The target is a bacterial DUF1214 domain-containing protein.

Target sequence: MVGELFEFRNYGIPLAHHWSTQRTGAAFGTDYLMRTAVAKSNIFVNTANETTYYYQDLDDQGERLNGSRTYTMHFEAGQLPPVRGFWSLTVYNKHHFFHPNELDRFSLGTKNKNLAYGQDGSLTLTVGGEAPSDPALHANWLPAPDEEFTLYLRAYWPDTSIVEGSWQPPAVARS

Starting minibinder sequence: PTLEDRLEYAKNEYAIHSLDYKAYYNDMKEEGKLGDEEVKQILRSMLRQVMGIKATVRILEREIARQQ

The predicted pose of the binder on its target:
Amino acid sequence: MVGELFEFRNYGIPLAHHWSTQRTGAAFGTDYLMRTAVAKSNIFVNTANETTYYYQDLDDQGERLNGSRTYTMHFEAGQLPPVRGFWSLTVYNKHHFFHPNELDRFSLGTKNKNLAYGQDGSLTLTVGGEAPSDPALHANWLPAPDEEFTLYLRAYWPDTSIVEGSWQPPAVARS
Amino acid sequence: PTLEDRLEYAKNEYAIHSLDYKAYYNDMKEEGKLGDEEVKQILRSMLRQVMGIKATVRILEREIARQQ
């Protein structure tokens, strides 16, 4: 029980591509496991209408994320997380601490003004322990430790498609 | 997880949510949108979340101190 809460594996409501989301945005019932999982997912949100969290322990093949590999997340044009506020993708190590890195980069999202978009308006983010060889892609790189890690995608003030579940995060694909 | 593990997790969450709040505030200020009602609502929501995490940090600090 305690180990499960710290491991974050497939806890919550399962989604496509091995993502998970919180069962409820605002409801802290009497379920001890639900309250603990919500605390680990940083859950001082009054309702799902204000903030939605997605978390991912696994890649698209169902294996534990590890920064010894390089992964991509591809958002088609017009398919960034639909929010009226902003969105943020964060790396946590296996102990749920930040991964120290030379960029002091712990997340990527709306606040990053120099992300490189494809000509078609798509966005591809890279997650892994090694920087991309192409320097033009360094702005889209989220460093991960050379060990197991977890991704959190936070959507602040989400649109109804997030709340209703018709939008979900893309796969975390091996490069 | 120990109370110390939960505290460190809460402190990390406070740090990242504080950075997100500051970034959104600065963006809206530069765009001249601090007076927009929806922007005010989003800022209040984000600040409420940041302060809630801070309160959790304080609760955990007190509980750890009580047990020592």

All structures and binding outcomes here are computed predictions, not measurements.

## Variant 1: N12S

Problem: N12, on the binder's first helix, rests against target F98. Is N12S predicted to improve on the starting sequence?

Solution: Yes, greatly, and it becomes the parent sequence. S12 touches target F97 and F98 and hydrogen-bonds to the F98 backbone. The pose shifts, bringing binder A15 against target F98 and P100. The shorter side chain may let the helix settle closer to this loop.

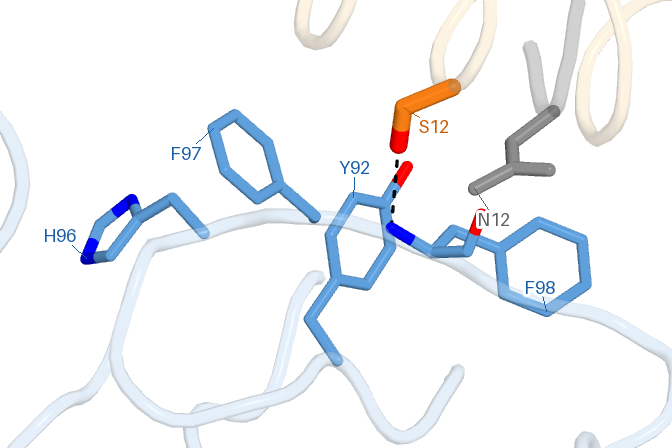
N12S beside target Y92, H96, F97 and F98, with the old side chain gray, the new one orange and target residues blue. Throughout, dashed lines are the polar contacts of just the one model drawn; some don't hold up in repeat predictions, and the text doesn't count them.

## Variant 2: R48F

Problem: R48, on the binder's second helix, forms a salt bridge with target E50. Say we introduce R48F. Gain, loss, or no real change in binding?

Solution: A predicted loss. F48 finds no lasting partner, and binder Q41 leaves target W157. Phenylalanine cannot replace the charge pairing, which likely explains the cost.

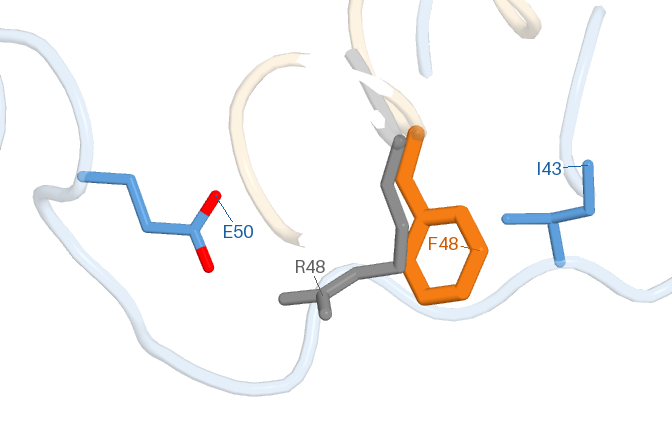
R48F beside target I43 and E50.

## Variant 3: I16F

Problem: Binder I16, on the first helix, lies against target T90, F98 and R154. What would you expect I16F to do to binding, if anything?

Solution: Probably weaken it greatly. F16 also reaches target S107, but the binder moves and its S12 loses the hydrogen bond to target F98. The ring may be too bulky here.

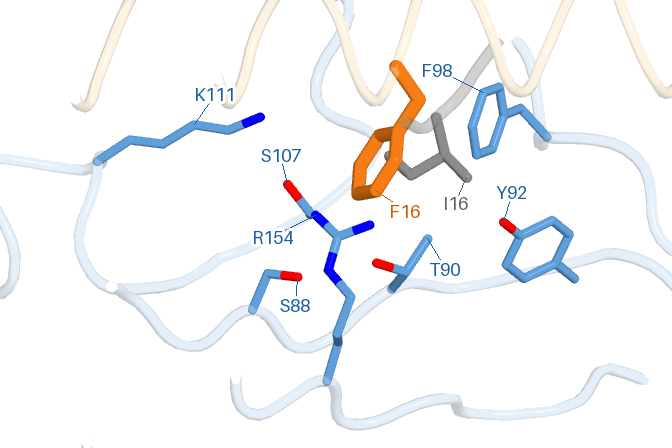
I16F beside target T90, F98, S107 and R154.

## Variant 4: E8I

Problem: Binder E8, early in the first helix, touches target F97 and hydrogen-bonds to H99. Would you keep E8I or drop it?

Solution: Drop it; predicted binding suffers badly. I8 holds neither contact, and the pose changes. A branched, nonpolar side chain seems poorly suited to reaching this histidine-rich loop.

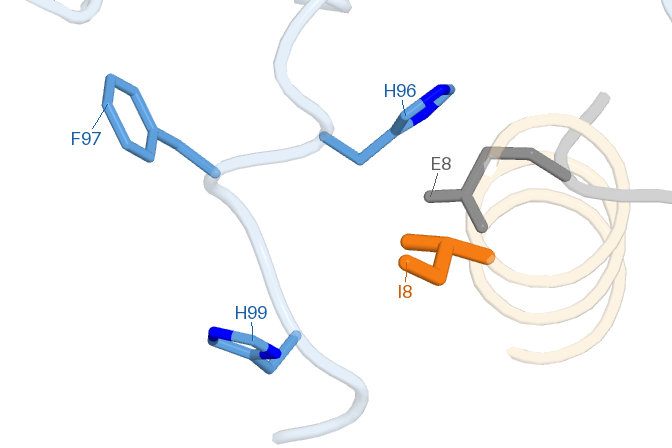
E8I beside target H96, F97 and H99.

## Variant 5: D27M

Problem: Binder D27, late in the first helix, makes a salt bridge with target K113. Is D27M a predicted improvement over the parent sequence?

Solution: Yes, and the parent sequence now carries N12S+D27M. M27 trades the bridge for contact with target F86, T110 and K111. Flexible, nonpolar methionine plausibly suits the aromatic ring and the lysine's hydrocarbon stem.

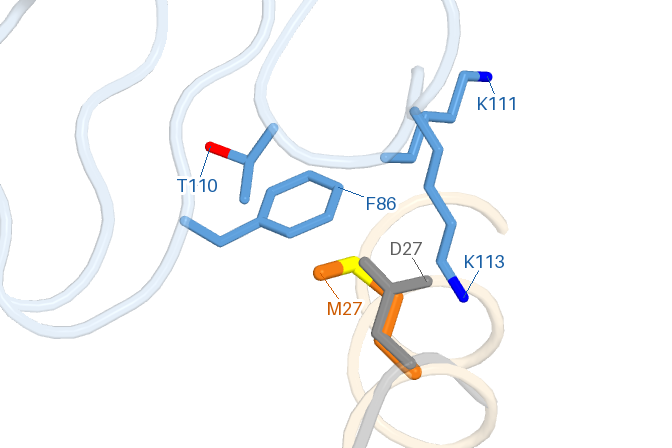
D27M beside target F86, T110, K111 and K113.

## Variant 6: T56V

Problem: Binder T56, on the second helix, has no consistent target partner. Suppose we make T56V. Gain, loss, or no real change?

Solution: No real change in predicted binding, so the parent sequence stays. V56 meets target F28, M34, A37 and V38, while binder E13 loses its salt bridge to target R154. Gains and losses may cancel.

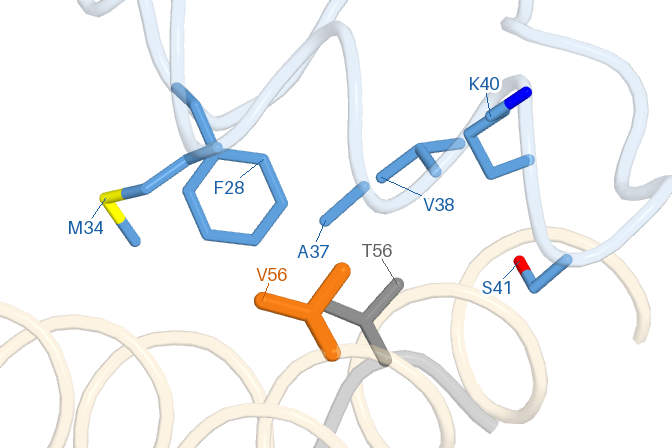
T56V beside target F28, M34, A37 and V38.

## Variant 7: D5E

Problem: Binder D5, near the start of the first helix, only grazes target F97. What effect on binding would you expect from D5E?

Solution: Probably none, and D5 stays. The longer acid makes no stable contact, suggesting that this position contributes little here.

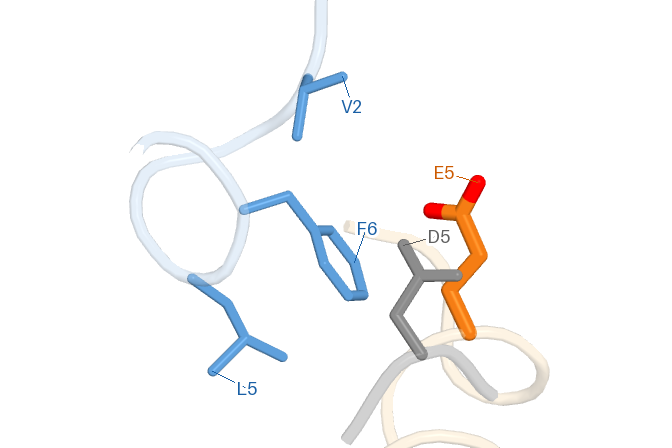
D5E beside target V2, L5 and F6.

## Variant 8: Y24M

Problem: Binder Y24, on the first helix, lies against target G85 and F86. Should Y24M be kept or dropped?

Solution: Dropped; modelled binding falls sharply. M24 retains both partners and adds target Y156, but the pose shifts and binder H17 loses its hydrogen bond to that tyrosine. A flat ring may cover the strand at this glycine better than a flexible chain does.

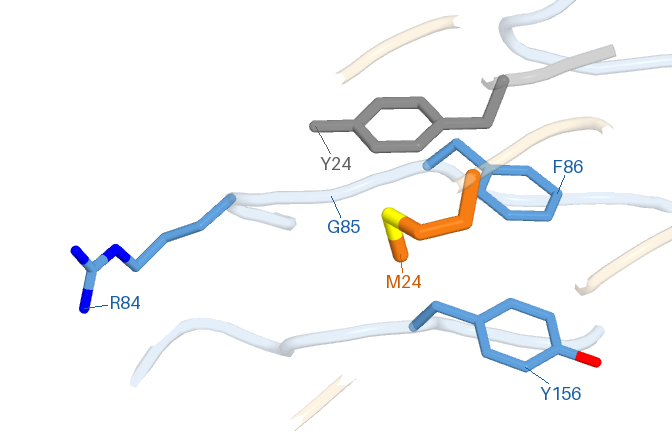
Y24M beside target R84, G85, F86 and Y156.

## Variant 9: T56Q

Problem: Binder T56 still lacks a regular contact. Does T56Q improve on the parent sequence?

Solution: No, predicted binding is on par, and T56 stays. Q56 merely brushes target M34, A37, V38 and N42. With valine also neutral, this position appears permissive.

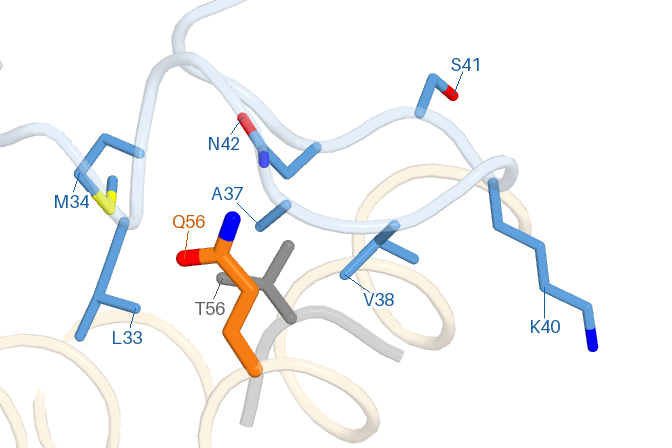
T56Q beside target M34, A37, V38 and N42.

## Variant 10: I16A

Problem: Binder I16 now touches target T90, F98, F106 and R154. Say we build in I16A. Gain, loss, or no real change?

Solution: A predicted gain, making N12S+I16A+D27M the parent sequence. A16 touches only target F98, while binder S12 and E13 gain hydrogen bonds to target H96. Together with the phenylalanine result, this suggests that a small residue lets its neighbours seat better.

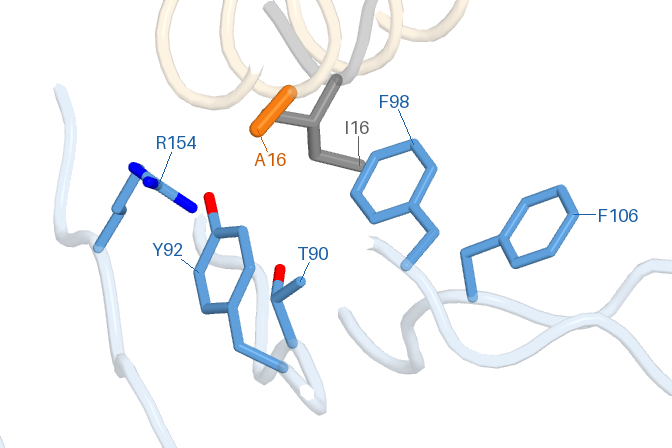
I16A beside target T90, F98, F106 and R154.

## Variant 11: I42T

Problem: Binder I42, on the second helix, nestles against target G85 and W157. How would you expect I42T to affect binding, if at all?

Solution: Probably weaken it, so I42 stays. T42 keeps target G85 but loses W157, and binder M27 parts from target F86 and K111. Threonine is likely too small and polar to cover the tryptophan.

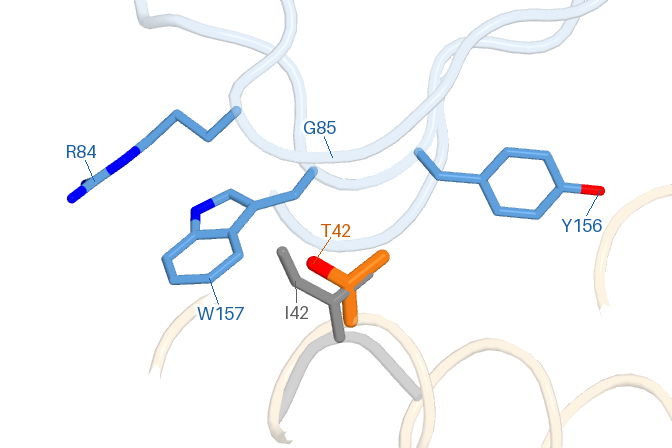
I42T beside target R84, G85, Y156 and W157.

## Variant 12: E8Q

Problem: In the current parent sequence, binder E8 touches just target F97. Would you keep E8Q or drop it?

Solution: Either way; computed binding holds level, and E8 stays. Q8 preserves the contact, so the negative charge seems dispensable.

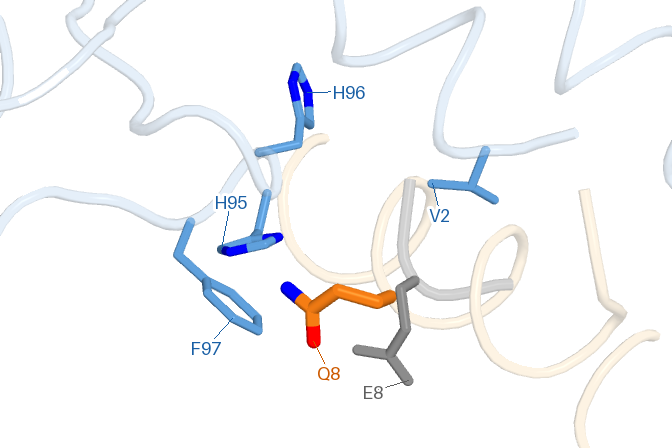
E8Q beside target H95, H96 and F97.

## Variant 13: H17E

Problem: Binder H17, midway along the first helix, hydrogen-bonds to target Y53 and touches R154 and Y156. Is H17E an improvement?

Solution: No, it is predicted to be on par and is not carried forward. E17 keeps the bond to target Y53 and forms a salt bridge with R154, but leaves Y156. The charge pair may simply offset the lost packing.

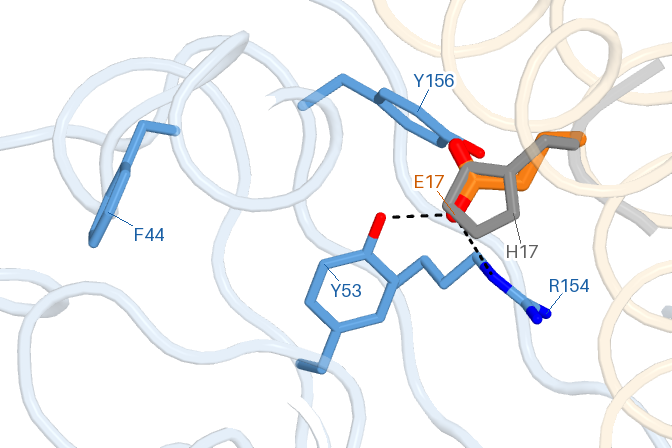
H17E beside target Y53, R154 and Y156.

## Variant 14: D20P

Problem: Binder D20, within the first helix, contacts target F86 and hydrogen-bonds to S88 and Y156. Suppose we introduce D20P. Gain, loss, or no real change?

Solution: A large predicted loss, and D20 stays. The variant cannot be placed reliably on the target, so its contacts are unknown. Proline lacks aspartate's hydrogen-bonding groups and probably distorts the helix too.

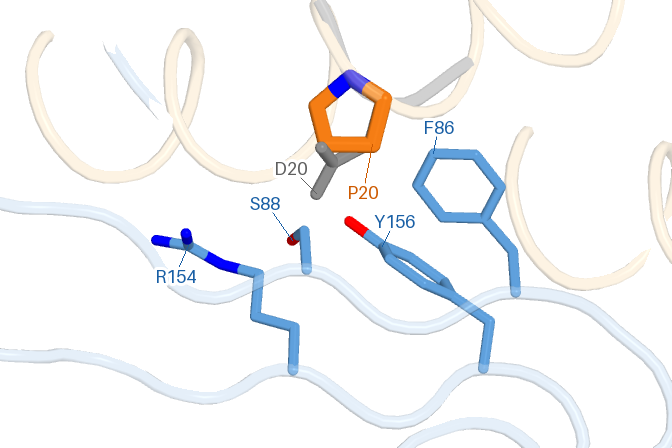
D20P laid onto the parent sequence's pose, beside target F86, S88, R154 and Y156.

## Variant 15: E8R

Problem: Binder E8 still rests on target F97. What, if anything, would you expect E8R to do to binding?

Solution: Probably nothing, so the parent sequence stands. R8 keeps target F97, adds F6 and hydrogen-bonds to the H95 backbone, while binder Q49 loses its bond to target Y53. Glutamate, glutamine and arginine all serve where isoleucine does not, suggesting that length and polarity matter more than charge.

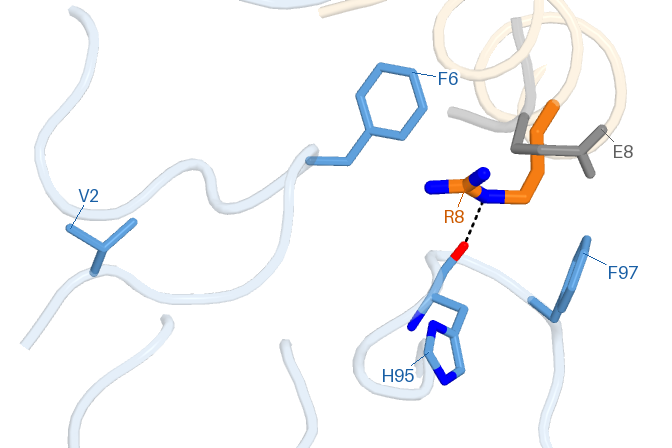
E8R beside target F6, H95 and F97.

## What the predictions favor

The best design overall is N12S+I16A+D27M, with a confidently modelled interface and far better predicted binding than the start.

Final sequence: PTLEDRLEYAKSEYAAHSLDYKAYYNMMKEEGKLGDEEVKQILRSMLRQVMGIKATVRILEREIARQQ

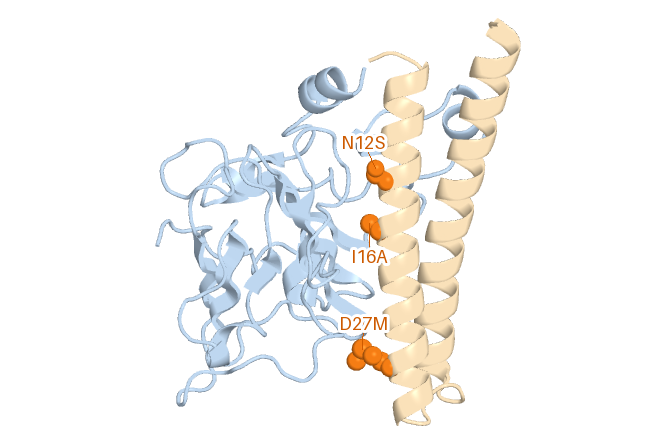
The final complex, with the target pale blue, the binder pale orange and side chains that differ from the start as orange spheres.

The binder's first helix carries most of the interface. Facing the target loop from H96 to F98, the predictions favor a long polar residue at binder position 8, serine at 12 and a small residue such as alanine at 16. Around target G85, F86 and S88, they favor hydrogen-bonding aspartate at binder position 20, aromatic tyrosine at 24 and nonpolar methionine at 27. On the second helix, they favor hydrophobic I42 against target W157 and positively charged R48 opposite target E50.

Binder positions 5, 17 and 56 tolerate the changes tried, without predicted benefit. The predictions argue against isoleucine at 8, a bulky ring at 16, proline at 20, and giving up the ring at 24, the hydrophobic bulk at 42 or the charge at 48.